Substitutions in a minibinder against a Bacillus phosphopantetheine-binding protein

The target is a phosphopantetheine-binding protein from Bacillus.

Target sequence: MRKVSRQGVEYIAPCTPTEQALVTAWESVLGVKRIGLLDNFYDLGGDSIKSIQVSSRLFQAGYKVEMKHLLKYPTIGATQRIC

Starting binder sequence: DFEFPSKKARELFIKAYKRIIKLAEKNPNFPYAVQASDKEGNLVVDFLKEDGTFILFIRDKKGEGDLAEFSKEQFKELYELAKKTPENKIKINQ

In silico complex, binder last:
Amino acid sequence: MRKVSRQGVEYIAPCTPTEQALVTAWESVLGVKRIGLLDNFYDLGGDSIKSIQVSSRLFQAGYKVEMKHLLKYPTIGATQRIC
Amino acid sequence: DFEFPSKKARELFIKAYKRIIKLAEKNPNFPYAVQASDKEGNLVVDFLKEDGTFILFIRDKKGEGDLAEFSKEQFKELYELAKKTPENKIKINQ
Repeated sequence: MRKVSRQGVEYIAPCTPTEQALVTAWESVLGVKRIGLLDNFYDLGGDSIKSIQVSSRLFQAGYKVEMKHLLKYPTIGATQRIC
Repeated sequence: DFEFPSKKARELFIKAYKRIIKLAEKNPNFPYAVQASDKEGNLVVDFLKEDGTFILFIRDKKGEGDLAEFSKEQFKELYELAKKTPENKIKINQ
């Protein structure tokens, strides 16, 4: 299943618990709703400072995600697989 | 070895490093992120400190770029060498 969001970006909903936690953290920090796996962190207004805030939110939720991962891979997921 | 993708990236790195030193003096136990970019935002240098790790990410506005991790000592060495030499390729101890 593929749906388009945010000016042509395909919407792919989070499937795994880790993906759901990332979406929740990004939505909270960026102030944007309905974040899909293909949305680009920097396109949504992310920056290195906000990446620290995302990391903190994830840690509070029980997920340790390395800062280098959050920075280097600006989408939550690359696959077009349906959950 | 580390290589800056351009002279401008090296200059932006020097600026970002100077800023993070100021932040570290104010709040030494706090995680830091500083950024320096060209006017258009097309070349961005991200400099982060978290959990004793220093991250340098030189990227475009979409997040495409080069990410490297350094110890505090390696990062200081990179800074000192970047100031001393006009070359983009810097030899540091790894």

Every structure here is a prediction, and every change in binding is a computer model's judgment of that structure, not a measurement.

1. What happens when the starting binder, the first baseline, takes L to A at position 67 and E to D at position 69? Both original residues sit on strand 4 against target K68, with which E69 forms a salt bridge. The mutant is a poorer predicted binder and is set aside. D69 keeps the salt bridge, but A67 only grazes the lysine. Less nonpolar cover for K68 may be the cost, though either substitution could be responsible.

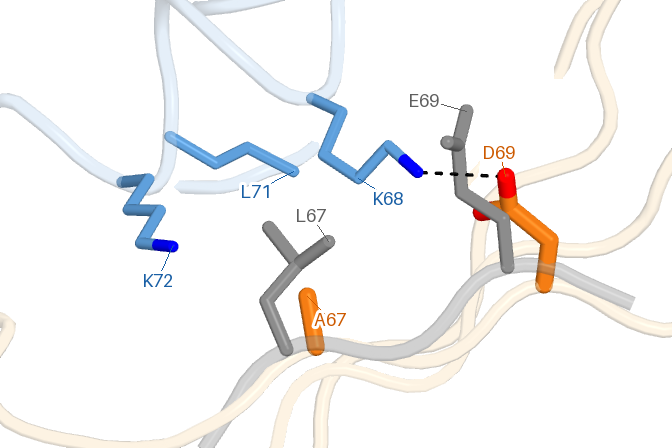
L to A at position 67 and E to D at position 69 near target K68, L71 and K72, with old side chains gray, new ones orange and target residues blue. Each close-up shows one of several predicted models, with close polar atoms joined by dashes; the description keeps to bonds found in a majority of the models.

2. How does the binder fare with A to G at position 16, V to A at position 34 and K to Y at position 49? V34, on strand 1, brushes target S48, while A16 in helix 1 and K49 on strand 2 have no lasting target contact. This mutant is a better predicted binder and becomes the baseline. A34 makes a backbone hydrogen bond to target S48, binder L48 stops resting on that serine, and G16 and Y49 stay out of contact. A smaller residue at 34 may let the strand settle closer, but its share of the gain is not isolated.

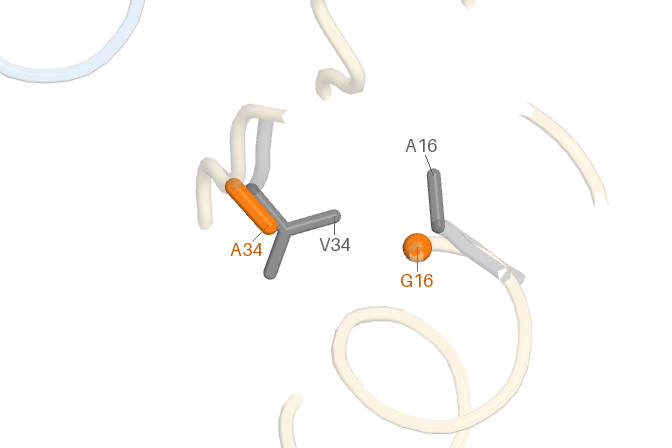
V to A at position 34 and A to G at position 16, with no target residue near enough to draw.

3. What follows from A to N at position 34, L to P at position 48 and K to L at position 61? A34 bonds to target S48, L48 on strand 2 lies against target I52 and M67, and loop residue K61 skims target Y42. Together the substitutions are predicted to be harmless but bring no gain, so the baseline stands. N34 loses the hydrogen bond, P48 meets target M67 and L71, and L61 stays marginal. Proline usually suits strands poorly, so its nonpolar contacts may be compensating.

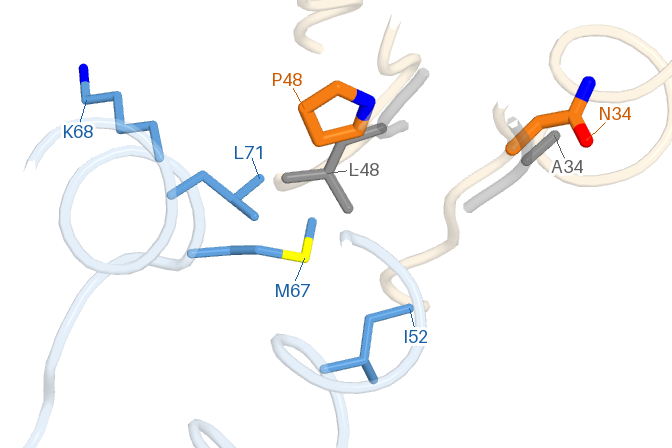
L to P at position 48 and A to N at position 34, with target I52, M67, K68 and L71.

4. What about A to L at position 34, K to Q at position 61 and E to G at position 69? The old residues supply, respectively, the backbone bond to target S48, a faint contact with target Y42 and the salt bridge to target K68. The combination is predicted to be very harmful and is dropped. The model finds no reliable placement for the binder, so new contacts cannot be read. Glycine removes a charge and tends to loosen a strand, and leucine adds bulk at 34; either might contribute.

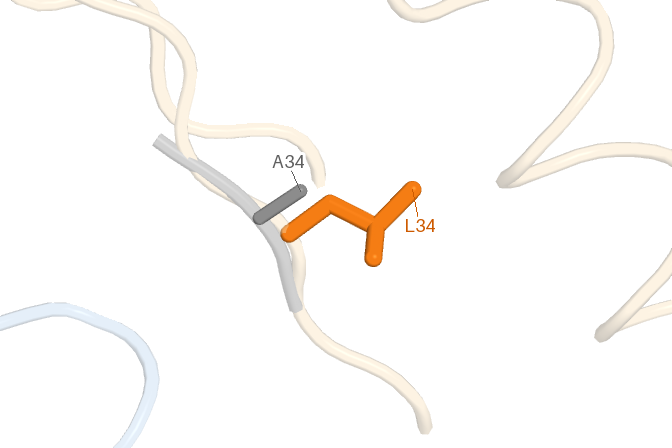
A to L at position 34, with no target residue within drawing distance.

5. Does anything change with Y to V at position 32 and A to S at position 33? On strand 1, Y32 lightly touches target I52, and A33 nestles against target S48 and I49. Predicted binding is about the same, and the baseline is retained. V32 remains peripheral, while S33 hydrogen bonds to target S48 and the backbone of I49. However, binder A34 loses its bond to S48 and binder E50 leaves target M67, so gains and losses may cancel.

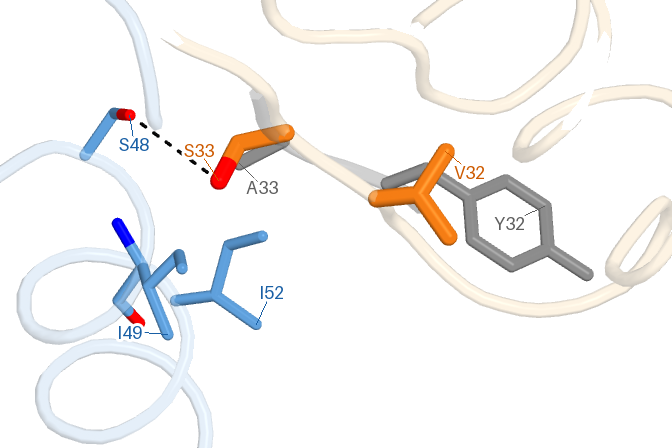
A to S at position 33 and Y to V at position 32, beside target S48, I49 and I52.

6. What is the effect of F to L at position 47 and L to Y at position 67? F47, on strand 2, just reaches target S48, and L67 has only glancing contact with target K68 and K72. The result is a poorer predicted binder, which is not kept. Y67 engages no more closely than leucine. Binder L47 and D46 gain hydrogen bonds to target S48, and binder Q35 gains one to target D47, but A34 loses its bond and binder F57 trades target L71 for Y42. These mixed changes do not clearly explain the decline.

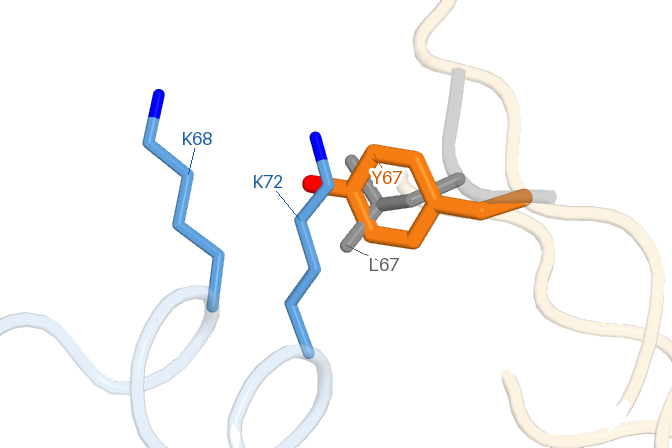
L to Y at position 67, next to target K68 and K72.

7. How do E to A at position 50 and L to V at position 67 play out? E50, on strand 2, rests on target M67, while binder L67 skims target K68 and K72. The pair is predicted to be harmful, leaving the baseline in place. V67 sits more closely against both lysines, but A50 loses touch with the target. Binder A34 also loses its bond to target S48, and binder I55 comes off target K68. Those losses may outweigh the closer fit of the valine.

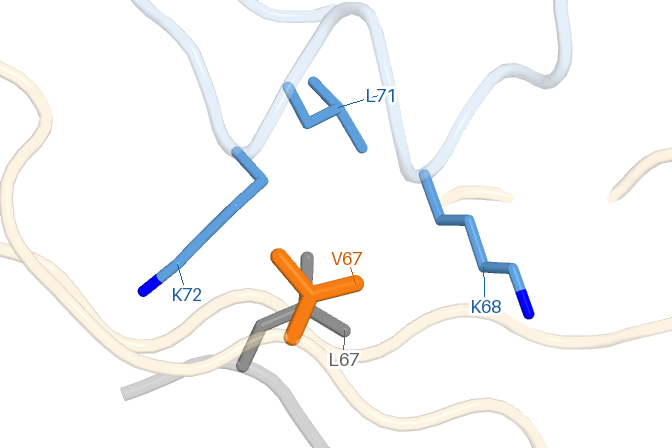
L to V at position 67, with target K68, L71 and K72.

8. What if the substitutions are F to W at position 47, E to V at position 50 and L to M at position 67? In the baseline, E50 leans on target M67, F47 grazes target S48, and L67 grazes target K68 and K72. This set is predicted to be neutral and is not adopted. W47 stays marginal, V50 keeps a trace of contact with target M67, and the new methionine lies along both lysines. Its flexible nonpolar chain may offset the weaker contact at 50.

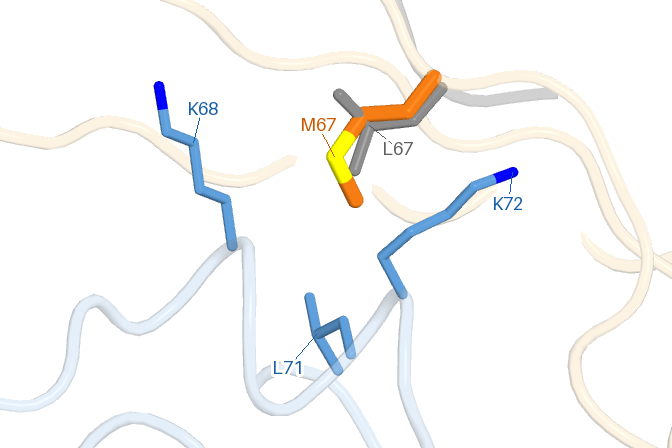
L to M at position 67, alongside target K68, L71 and K72.

9. What comes of P to M at position 31, A to K at position 33 and E to Y at position 69? Loop residue P31 contacts target I52 and M67, A33 fits against target S48 and I49, and E69 pairs with target K68. The mutant is a far poorer predicted binder and is discarded. No dependable bound arrangement emerges. Lysine may be too large for the space at 33, and tyrosine cannot form the salt bridge, but the individual effects are unresolved.

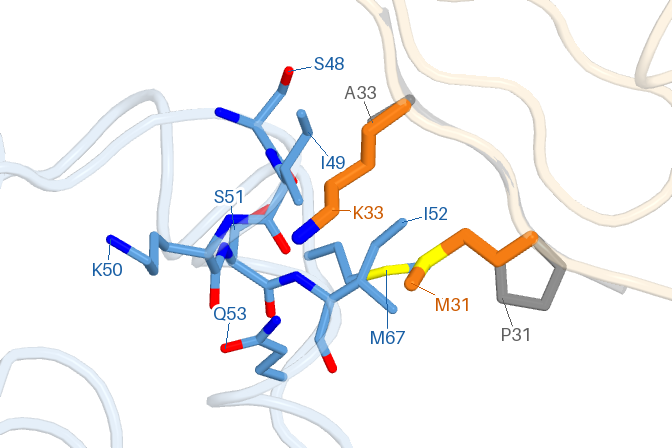
A to K at position 33 and P to M at position 31, overlaid on the baseline pose near target S48, I49, I52 and M67.

10. Where do Y to Q at position 32 and Q to L at position 35 lead? Both strand 1 residues are at the fringe of the interface, Y32 by target I52 and Q35 by target D47. The pair is predicted to be helpful and enters the baseline. Q32 stays at the fringe, whereas L35 settles against target D47. Binder D46 gains a hydrogen bond to the backbone of target S48, and binder F47 gains a backbone hydrogen bond to the same serine. Leucine may help seat the sheet, although position 32 could also contribute.

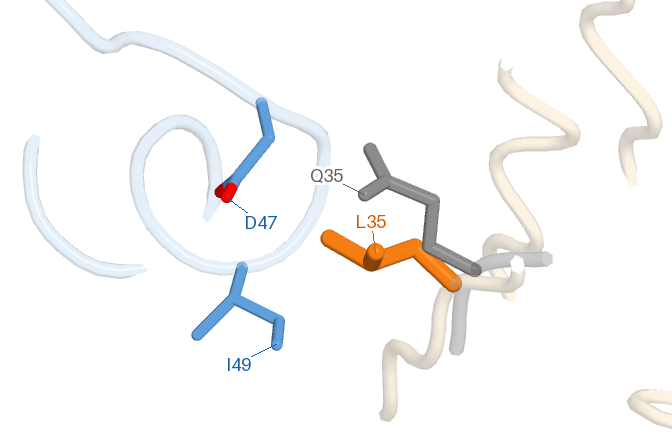
Q to L at position 35, beside target D47 and I49.

11. How does this baseline respond to A to S at position 33 and G to V at position 63? A33 now touches target S48, I49 and I52, and G63 on strand 4 brushes target Y42. A much poorer predicted binder results, and neither substitution is kept. S33 bonds to the backbone of target I49 but loses I52, and V63 makes no stable contact. Since serine is tolerated in mutant 5, suspicion falls on replacing the glycine, though the baseline and the accompanying substitution both differ.

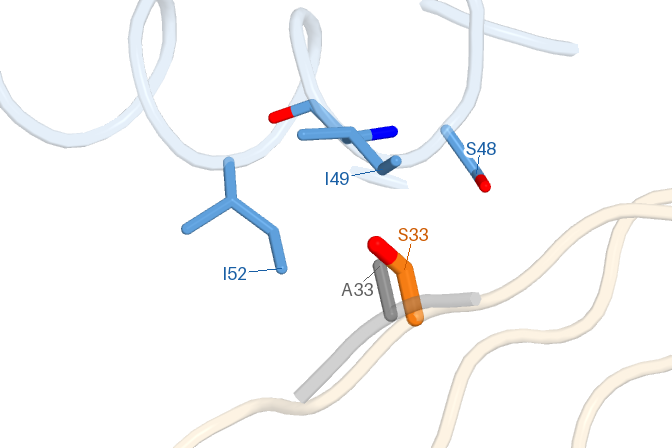
A to S at position 33, with target S48, I49 and I52.

12. What do D to I at position 46 and R to M at position 59 do? D46, on strand 2, hydrogen bonds to both the side chain and backbone of target S48, and R59 on strand 3 lies against target Y42. They are predicted to be strongly harmful, so the baseline holds. The binder cannot be placed with confidence. An isoleucine side chain cannot accept hydrogen bonds as aspartate does, which is a plausible cause, but losing the arginine may matter too.

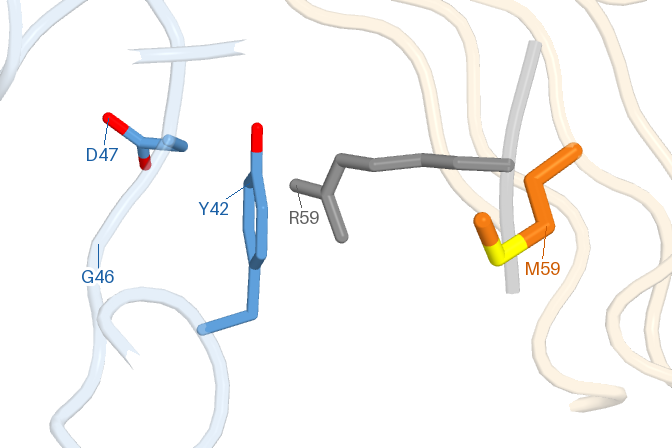
R to M at position 59, superimposed on the baseline pose with target Y42, G46 and D47.

13. What is the outcome of Q to F at position 32 and E to D at position 69? Q32 hardly touches target I52, and E69 makes the salt bridge to target K68. This is a poorer predicted binder and goes no further. F32 remains peripheral, and D69 has no persistent target contact. Aspartate's shorter reach may be a handicap: both mutants carrying it decline, although the bridge survives in mutant 1.

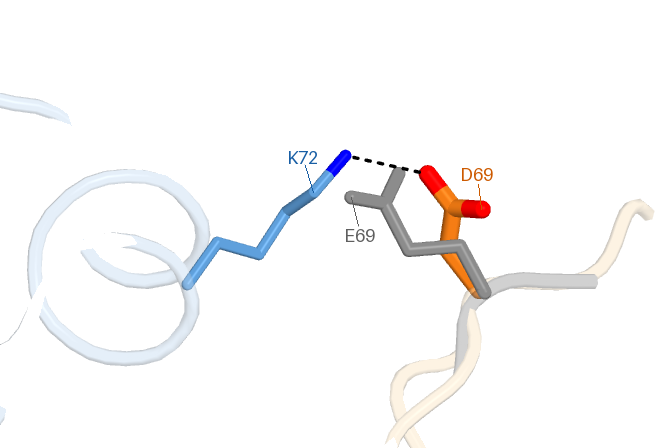
E to D at position 69 near target K72, with the old binder laid onto the new pose.

14. What results from F to W at position 47, R to K at position 59 and K to H at position 61? F47 has a backbone bond to target S48, R59 rests on target Y42, and K61 skims target Y42 and D43. The trio is predicted to be very harmful and is rejected. W47 keeps its bond, but K59 and H61 lose contact and the binder shifts. Binder A34, F57 and K62 lose their links to target S48, L71 and N40, respectively. Tryptophan at 47 and another substitution at 61 are tolerated earlier, which points tentatively to R59, whose flat guanidinium group may suit a tyrosine ring better than lysine's amine does.

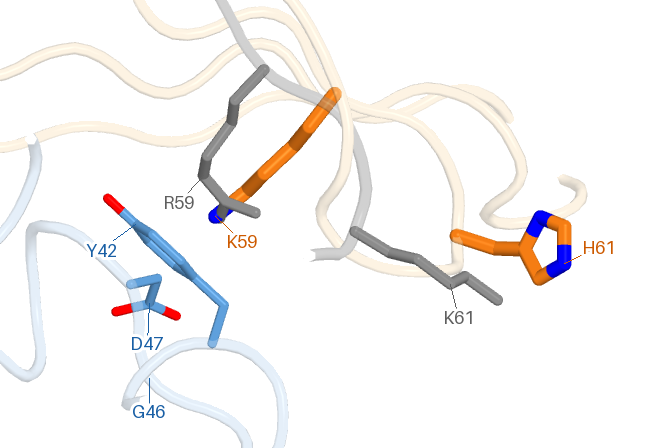
R to K at position 59 and K to H at position 61, with target Y42, G46 and D47.

15. How does a mutant with R to E at position 19, F to L at position 30 and L to A at position 48 compare? R19 in helix 1 and F30 in a loop make no regular target contact, while L48 presses on target I52 and M67. It is a better predicted binder, and all three substitutions carry forward. E19 and L30 stay out of contact, and A48 only brushes target M67 and L71. Binder L35 now reaches target I49, and binder E50 gains a salt bridge to target K64 and a hydrogen bond to the backbone of M67. Binder P31 and K62 come away from target I52 and D43, respectively. Less bulk at 48 may let its neighbors approach, though the other substitutions could act indirectly.

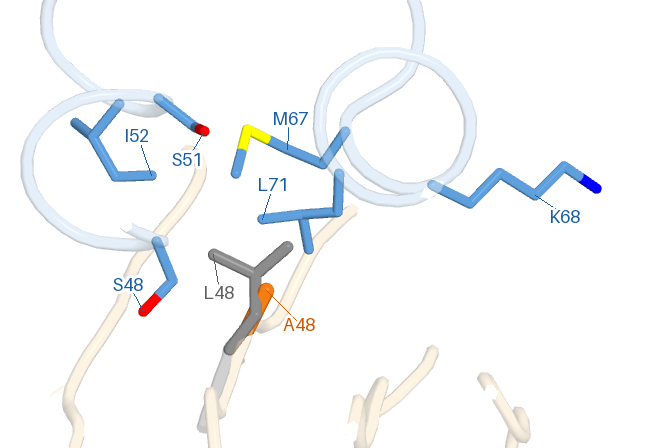
L to A at position 48, among target S48, S51, I52, M67, K68 and L71.

16. Do E to K at position 40, T to S at position 85 and I to V at position 92 make a difference? All three are loop positions without sustained target contact. The substitutions are predicted to be harmless, with no advantage, and the baseline stays. The new residues are also off the interface, which probably explains why even a charge reversal matters little.

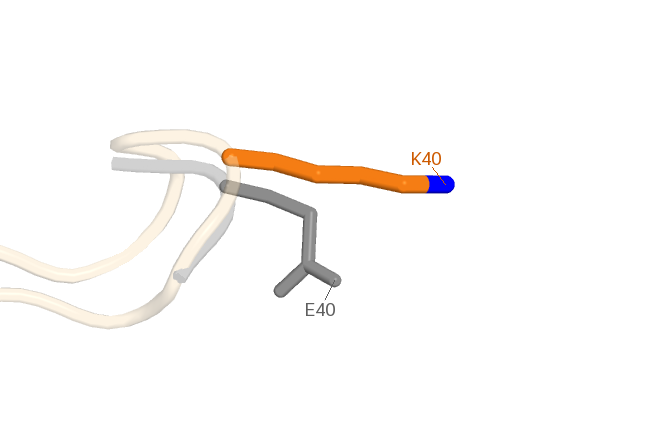
E to K at position 40, with no target residue close enough to show.

17. What happens with R to K at position 10 and S to A at position 37? Neither R10 in helix 1 nor S37 on strand 1 consistently touches the target. The mutant is neither a better nor a poorer predicted binder, and is not taken up. K10 and A37 make no lasting contact either. Binder E50 loses its salt bridge to target K64, suggesting that this pairing is dispensable.

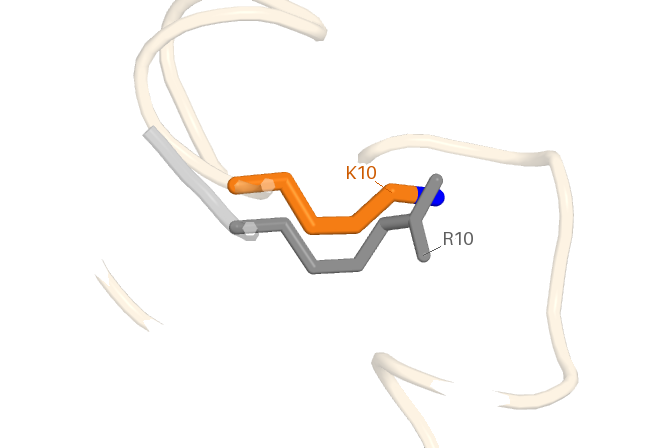
R to K at position 10, with no target residue in drawing range.

18. How does the binder take A to N at position 33, A to I at position 48 and I to W at position 55? A33 tucks against target S48, I49 and I52, A48 grazes target M67 and L71, and I55 on strand 3 contacts target K68. The set is predicted to be severely harmful, and the baseline is unchanged. The model gives no trustworthy complex. Every substitution adds bulk at the interface, so crowding is a likely reason, but no single one can be blamed.

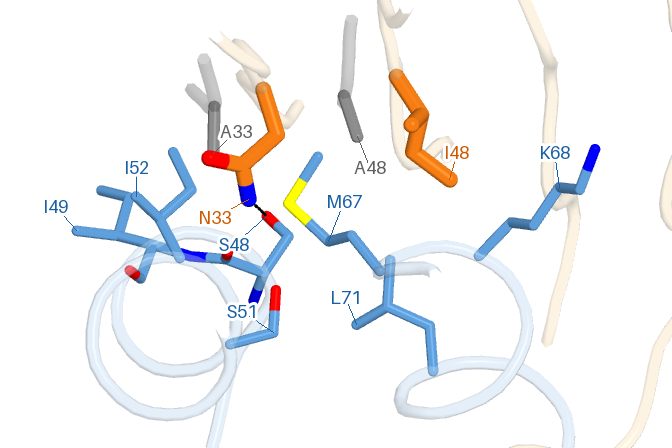
A to N at position 33 and A to I at position 48, with target S48, I49, I52, M67 and L71.

The best design overall is mutant 15, a far better predicted binder than the start, with a confidently modelled interface. It carries G16, A34 and Y49 from mutant 2, Q32 and L35 from mutant 10, and its own E19, L30 and A48.

Final binder sequence: DFEFPSKKARELFIKGYKEIIKLAEKNPNLPQAALASDKEGNLVVDFAYEDGTFILFIRDKKGEGDLAEFSKEQFKELYELAKKTPENKIKINQ

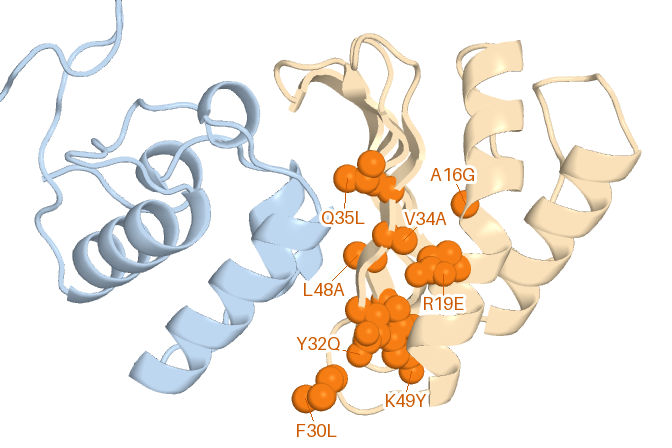
The final complex, with the target pale blue, the binder pale orange and side chains that differ from the start as orange spheres.

The predictions favor a binder sheet that fits closely around target S48, with hydrogen bonds from an aspartate at binder position 46 and backbone bonds at 34 and 47. They favor small residues at 33, 34 and 48, and leucine at 35 against target D47 and I49. Around this center, binder R59 and the aromatic F57 cover target Y42, with F57 also reaching L71. Binder P31 and E50 meet target M67, while nonpolar I55 and L67 flank target K68 and a glutamate at 69 pairs with its charge. Backbone bonds from binder K62 and G65 to target N40 and K72 complete the interface.

The predictions argue against larger side chains at 33, replacing D46, R59 or G63, and shortening or neutralizing E69, although each warning rests on mutants with several substitutions. They also give no reason to chase an extra hydrogen bond at the expense of the surrounding fit.